A binder at this site has to cover exposed hydrophobic side chains on a set of strands while also accommodating the charged groups, loop backbone and helices around them. The target is a bacterial DUF2283 domain-containing protein, possibly a single domain of it, and the binder is a nanobody.

Target sequence: MEAIEYDYIEEADILEIFFERGEATGAVPVAEHVTLRFRREDGRPLSLILENFTYLVQAIEPGPRSFPLTREEWPPELEDSIIKMLTTPPVNQFLKVLTYQESPQAGQAIPIVYVTNSRRFEDILAPAA

Starting nanobody: DVQLVESGGGLVQPGGSLRLSCAYSGSTSSINEVDWYRQAPGKERELVAGILKSILTSADSTNYADSVKGRFTISRDSAKNTVYLQMNSLKPEDTAVYYCNADRPVRSYVYEYWGQGTQVTVSS

The two are predicted to dock like this:
Amino acid sequence: MEAIEYDYIEEADILEIFFERGEATGAVPVAEHVTLRFRREDGRPLSLILENFTYLVQAIEPGPRSFPLTREEWPPELEDSIIKMLTTPPVNQFLKVLTYQESPQAGQAIPIVYVTNSRRFEDILAPAA
Amino acid sequence: DVQLVESGGGLVQPGGSLRLSCAYSGSTSSINEVDWYRQAPGKERELVAGILKSILTSADSTNYADSVKGRFTISRDSAKNTVYLQMNSLKPEDTAVYYCNADRPVRSYVYEYWGQGTQVTVSS
Repeated sequence: MEAIEYDYIEEADILEIFFERGEATGAVPVAEHVTLRFRREDGRPLSLILENFTYLVQAIEPGPRSFPLTREEWPPELEDSIIKMLTTPPVNQFLKVLTYQESPQAGQAIPIVYVTNSRRFEDILAPAA
Repeated sequence: DVQLVESGGGLVQPGGSLRLSCAYSGSTSSINEVDWYRQAPGKERELVAGILKSILTSADSTNYADSVKGRFTISRDSAKNTVYLQMNSLKPEDTAVYYCNADRPVRSYVYEYWGQGTQVTVSS
């Protein structure tokens, strides 16, 4: 079990969350503002990059903002691996993947993500934020 | 709207077991993840276990905090709109109020819903 590390670039409002140090051999846009870096060879997540970080974790009504997954930008051969990484630890401690259906009769549910458990980031943002 | 009601808490000796239930009702058709959190006195609320419908397989997928892996099992009976947390090999550090939480996505936001909590006390 590795310690989670954070690197926050305040001037750019970018947070990188490291699950494991190492050379990434893959990176995909998960959603707007969210990039997953990983090792293609064994499907291990290395880090998440959260751009526009304060916007992503802002406490607002009715709840956190959500964003559609940008699955069309993923190499098709990696789709299953990426979904697995997003829906298991350690990644799912920071992102929740849900499905959204515009109406009960809609034919397709749309996968979305949001940043969860924003209280864990309070030390990063206060009072330097 | 969505309502969550927890039950099944109580006093138990170390090494014992309890089964918590979270019944959810209301506008539940869009609920695809239900989580259990716990909060001990003076501590932050922490995620314990979650169950969600996998977007790959449409089958339920589960996840657990490291502190409870191998001891706790989350499950769902969708016909009864109920999620269970089976807690085995209980330890004094598991003492907390346990809350269930559900998320309902709308347009560009997620509504978060919480139950009132159920107390679990592990002591000799």

Residues are numbered sequentially along each chain, not by an antibody scheme. Every effect comes from comparing predicted complexes, so structures and outcomes alike are computed rather than measured. Each candidate is made from the baseline, the best design so far, and judged against it.

The first candidate, I55W+P105F, has much lower predicted affinity. In the baseline, Ile55 of CDR2 rests against the target's Ile83 and Val97, and Pro105 of CDR3 against its Leu98 and Tyr100. With the two aromatics, the nanobody cannot be placed reliably. Crowding is plausible, but neither edit can be blamed separately.

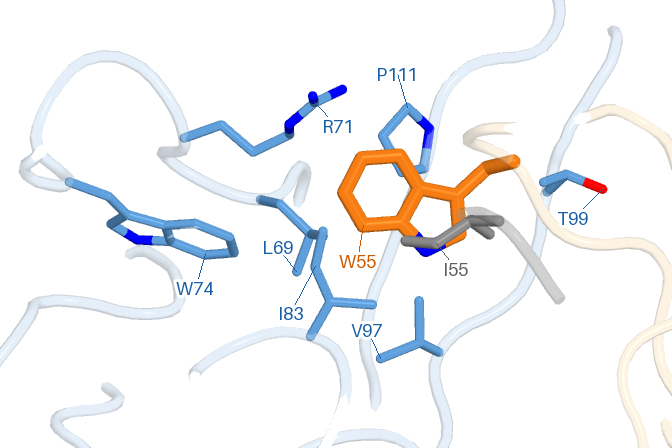
I55W is shown near target Ile83 and Val97, with the old side chain gray, the new one orange and target residues blue. Only one of the repeated predictions is pictured each time, with dashes for its possible hydrogen bonds; the text counts only contacts that most of the models share.

With V110T, predicted affinity is lower. Val110 in CDR3 forms a backbone hydrogen bond with the target's Pro64 and sets its side chain against target Leu98 and Tyr114. Threonine has nearly the same shape but trades a methyl for a hydroxyl, which probably suits this greasy patch poorly. The new complex is too uncertain to confirm that.

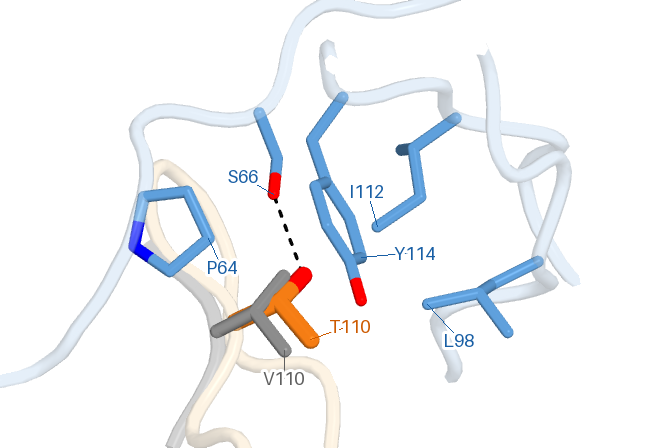
V110T is shown with target Pro64, Leu98 and Tyr114.

P105E makes predicted affinity far lower. It puts a charge where the proline ring meets the target's Leu98 and Tyr100, and it frees a constrained part of the CDR3 backbone. Either could be costly, and no dependable binding geometry emerges to distinguish them.

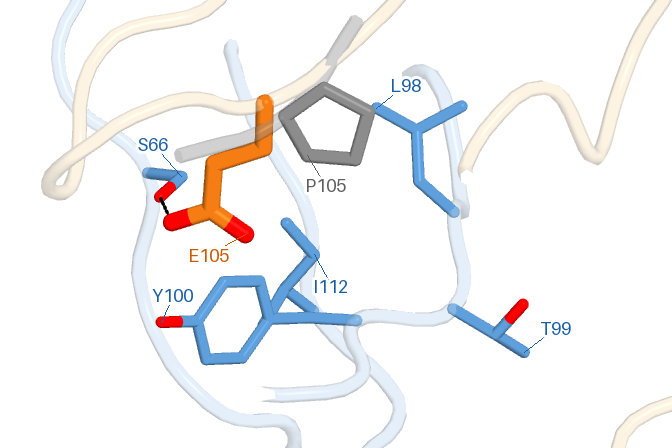
P105E is shown with target Leu98, Thr99 and Tyr100.

For P105T, predicted affinity is also far lower, and the nanobody's placement is again uncertain. Threonine is small and neutral, so bulk or charge alone cannot explain the results at this position. The likelier common cause is the loss of proline, which both shapes the loop and offers a compact nonpolar surface.

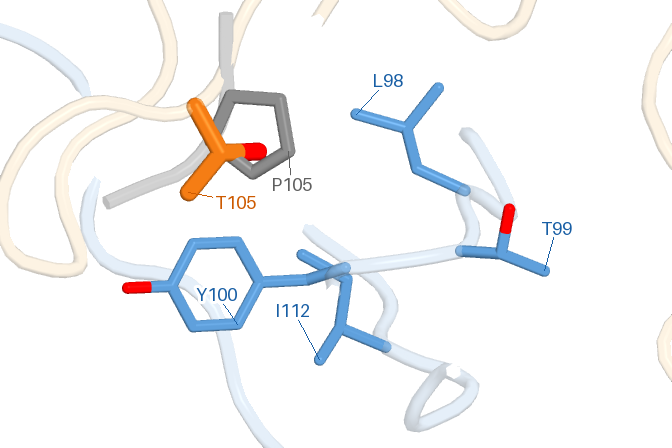
P105T is shown beside target Leu98, Tyr100 and Ile112.

S108G gives higher predicted affinity and becomes the baseline. Serine and glycine make the same main-chain hydrogen bond from CDR3 to the target's Ser66, so the hydroxyl appears unnecessary. Meanwhile, target Leu98 gains contact with the binder's Glu33 and loses it with Pro105. Glycine may let the loop hold its backbone pairing with less strain.

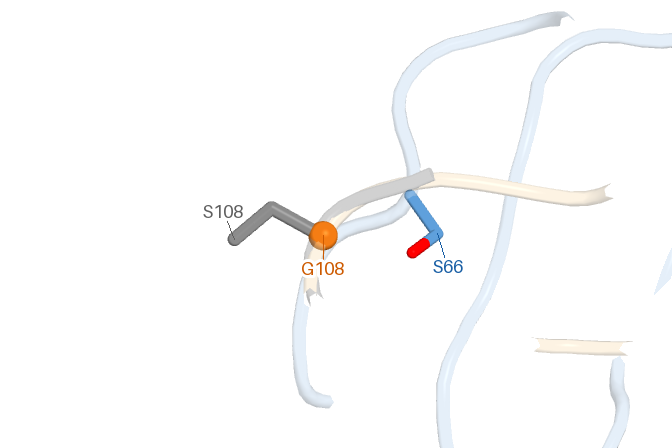
S108G is shown next to target Ser66.

Predicted affinity is higher with V106L+Y111V, and both CDR3 edits are carried forward. Leucine at 106, like valine, only grazes the target's Pro62, Ser66 and Tyr100, while Val111 lies against Pro62 as the tyrosine does. An aromatic ring seems dispensable at 111, but the contacts do not explain the gain.

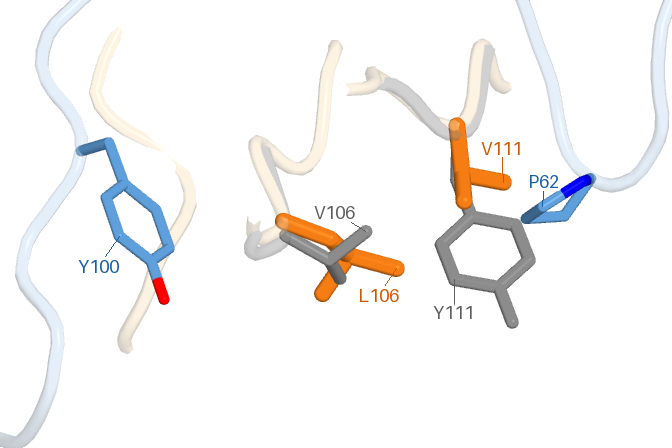
V106L+Y111V is shown with target Pro62 and Tyr100.

The candidate N32V+Y109K has lower predicted affinity. In CDR1, valine gives up the hydrogen bonds from Asn32 to the target's Thr99. In CDR3, Lys109 keeps the tyrosine's contact with target Pro62 and reaches Ile60 and the backbone of Glu61, but leaves Arg65, whose like charge may repel it. Elsewhere, binder Glu44 gains a salt bridge to target Arg120, and binder Leu56 parts from target Asp80. Either edit could account for the decline.

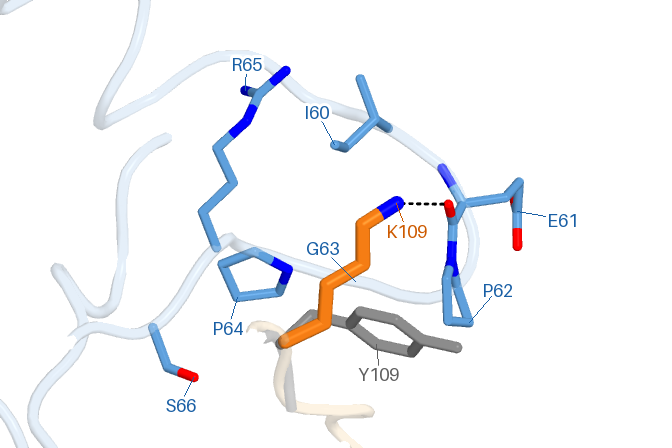
Y109K is shown among target Ile60, Glu61, Pro62 and Arg65.

L106M+R107K+V111G leaves predicted affinity much lower. In CDR3, Arg107 forms a salt bridge with the target's Glu102, whereas lysine lies against target Tyr100 instead. Gly111 gives up most of valine's contact with target Pro62. New packing of Met106 on that proline, and of Pro105 on target Leu98, does not compensate. The lost bridge and the missing side chain are both possible causes.

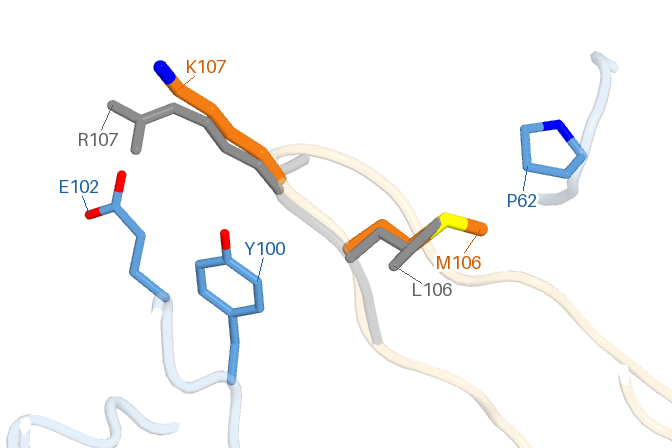
L106M+R107K is shown with target Pro62, Tyr100 and Glu102.

With N32D, predicted affinity is essentially unchanged. Aspartate loses asparagine's hydrogen bonds to the target's Thr99 and only brushes it. CDR2 also shifts: Ile55 leaves target Ile83 for Ala109 and Ile110 and bonds to Thr99 through its backbone, while Leu56 loses target Asp80. The Asn32 bonds seem either minor or replaceable, and the baseline stays.

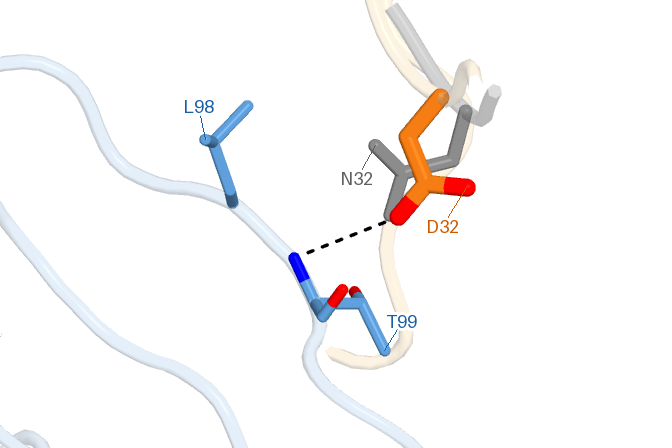
N32D is shown beside target Leu98 and Thr99.

Predicted affinity for P105L+Y109K is far lower. In the baseline, Pro105 meets the target's Thr99 and Tyr100, and Tyr109 meets its Pro62 and Arg65. The edited complex is too uncertain for its contacts to be read. The result fits the other replacements of Pro105, though the lysine may contribute.

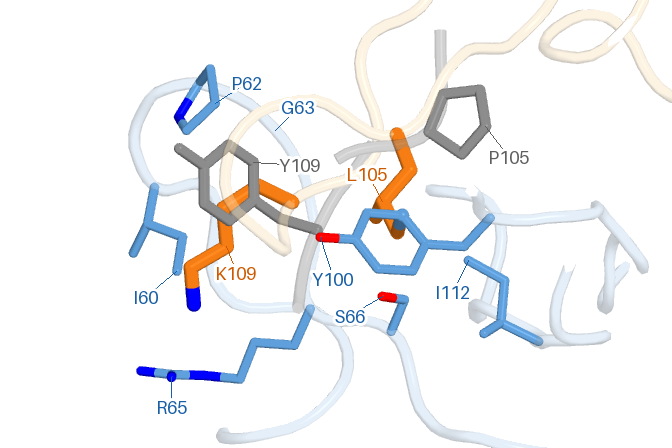
P105L+Y109K is shown with target Pro62, Arg65 and Tyr100.

E33D+R107S leaves predicted affinity about level and is not kept. Glu33 of CDR1 only skims the target in this baseline, whereas the shorter aspartate forms a salt bridge with target Lys96 and touches Leu98. Ser107 trades the bridge to target Glu102 for contact with Tyr100. A gain and a loss may cancel, or neither bridge may be worth much.

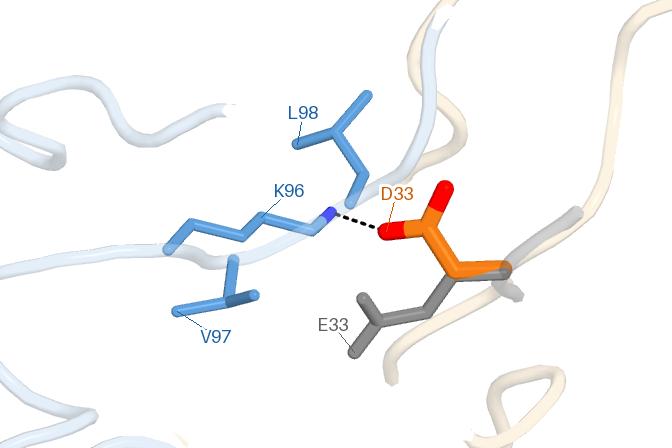
E33D is shown with target Lys96, Val97 and Leu98.

For N32P+D35G+Y109I, predicted affinity is lower. Pro32 lacks asparagine's hydrogen bonds to the target's Thr99, and Gly35 removes a CDR1 salt bridge to its Lys96. Ile109 keeps target Pro62 and the bond to Ser66, but exchanges Arg65 for Ile60 and Gly63. Removing a partner of Lys96 is a plausible cost, though the three effects cannot be separated.

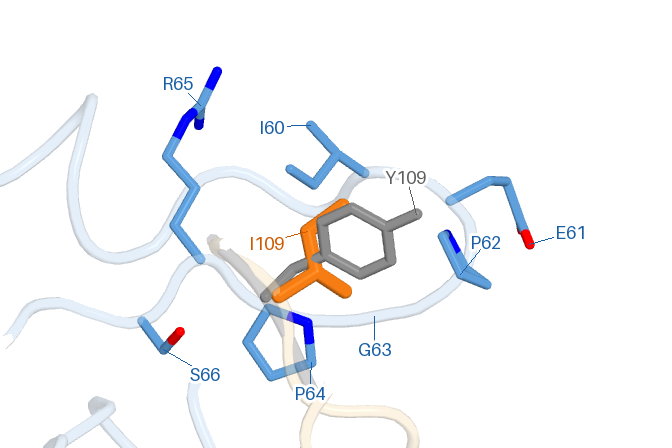
Y109I is shown among target Ile60, Pro62, Gly63 and Arg65.

D103A yields higher predicted affinity and joins the baseline. Asp103 in CDR3 forms a salt bridge with the target's Lys96, hydrogen bonds to its Tyr114, and lies against Leu98 and Tyr114. Alanine keeps only the packing against Tyr114. Nearby, binder Pro105 regains target Leu98, and binder Glu112 loses target Pro64. Stripping water from a carboxylate beside this hydrophobic patch probably costs more than its bonds repay, especially with Asp35 already pairing with the lysine.

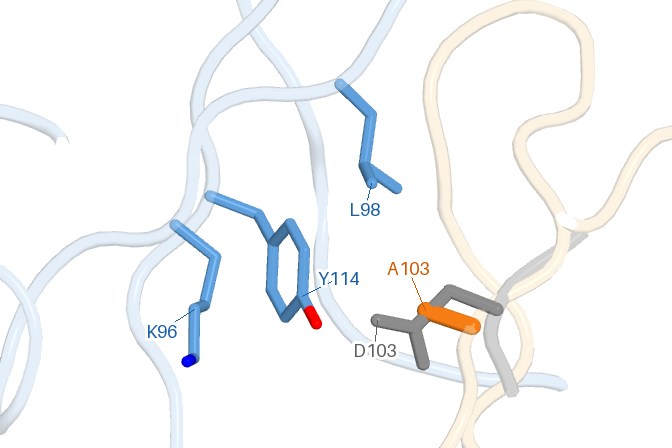
D103A is shown with target Lys96, Leu98 and Tyr114.

With D35E+Y109V+E112P, predicted affinity is much lower. Glu35 preserves the bridge to the target's Lys96, and Val109 preserves the contacts with its Pro62 and Ser66. The clearest change is at 112 in CDR3, where glutamate hydrogen bonds to target Tyr114 and Thr116 but proline merely grazes Pro62 and Gly63. Framework Leu47 also loses target Asn92 and Gln93, and binder Ile55 loses target Thr99. Proline may distort the base of the loop, although it is not tested alone.

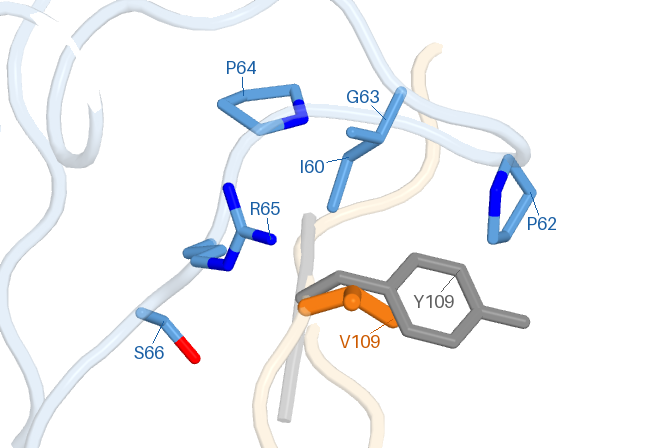
Y109V is shown near target Pro62, Arg65 and Ser66.

The candidate E33V+L52F+L56Y has higher predicted affinity, and all three edits are kept. Glu33, which in this baseline pairs with the target's Lys96, gives way to a valine against its Leu98. In CDR2, Phe52 meets target Thr87 as leucine does, and Tyr56 keeps target Ile83 while exchanging contact with Asp80 for a hydrogen bond to Glu79. The binder's Tyr37 now bonds to Lys96, and its Leu106 and Glu112 settle against target Pro62 and Thr116, respectively. Replacing an acid near Leu98 echoes D103A, but the credit belongs to the set.

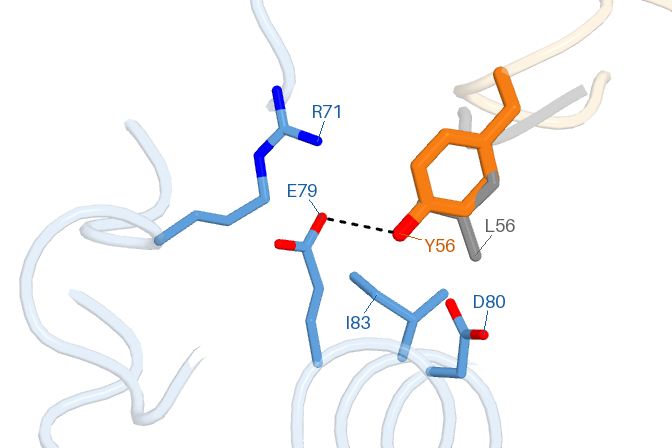
L56Y is shown with target Glu79, Asp80 and Ile83.

Predicted affinity is higher for N32D+S58Y+L106G+V111L, which becomes the baseline. Tyr58 in CDR2 reaches the target's Ala109, where serine has no lasting contact. Asp32 touches target Leu98 and bonds to the backbone of Thr99, the residue that asparagine also engages. Leu111 stays against target Pro62, Gly106 leaves it, and binder Tyr109 loses target Arg65. Since N32D alone is neutral in an earlier baseline, the other edits may supply the gain, but none is isolated.

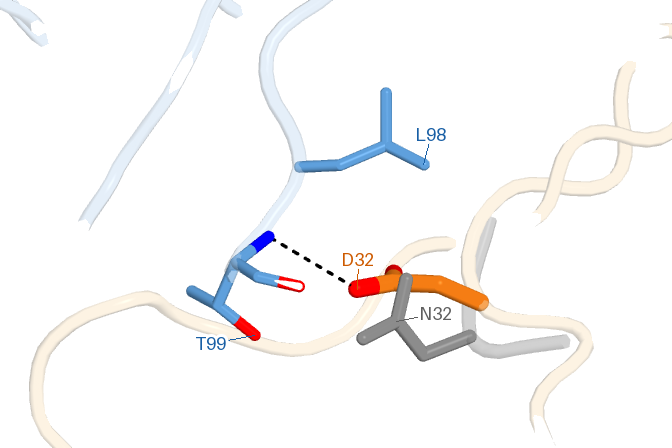
N32D is shown with target Leu98 and Thr99.

This candidate is the best overall, with predicted affinity far higher than the starting design's and a confidently modelled interface. It differs from the start by N32D+E33V+L52F+L56Y+S58Y+D103A+V106G+S108G+Y111L.

Final nanobody: DVQLVESGGGLVQPGGSLRLSCAYSGSTSSIDVVDWYRQAPGKERELVAGIFKSIYTYADSTNYADSVKGRFTISRDSAKNTVYLQMNSLKPEDTAVYYCNAARPGRGYVLEYWGQGTQVTVSS

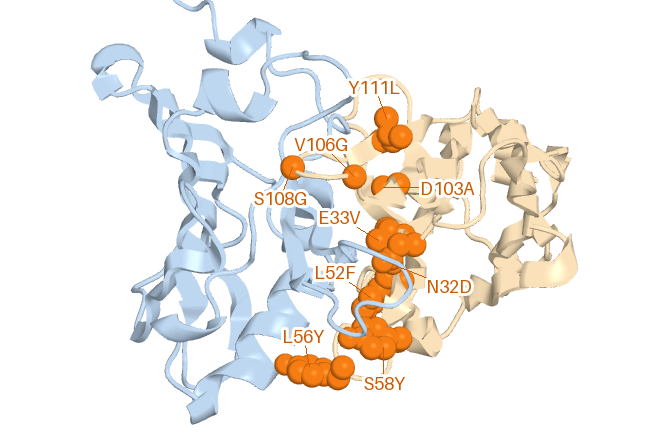
The final complex is shown with the target pale blue, the binder pale orange and the side chains that differ from the start as orange spheres.

The predictions favor a binder that covers the target's Leu98, Tyr100 and Tyr114 with compact nonpolar side chains. Single edits support Pro105, Val110 and Ala103, and Val33 fits the pattern as part of a combination. CDR3 also pairs its backbone with target Pro64 and Ser66 through positions 110 and 108, with glycine preferred to serine at 108.

Around that core, the evidence comes from combined edits and is less certain. It favors Asp35 facing the target's Lys96, Glu112 bonding to its Tyr114 and Thr116, and Tyr109 plus an aliphatic residue at 111 against its Pro62. In CDR2, it favors keeping Ile55 near target Ile83, with aromatics at 52, 56 and 58 reaching target Thr87, Glu79 and Ala109. Binder positions 32 and 106 appear more permissive.

The predictions argue most clearly against replacing Pro105, putting a hydroxyl at 110 or keeping an acid at 103, even one that forms a salt bridge. More tentatively, they disfavor replacing Tyr109, stripping the side chain from 111 and placing proline at 112.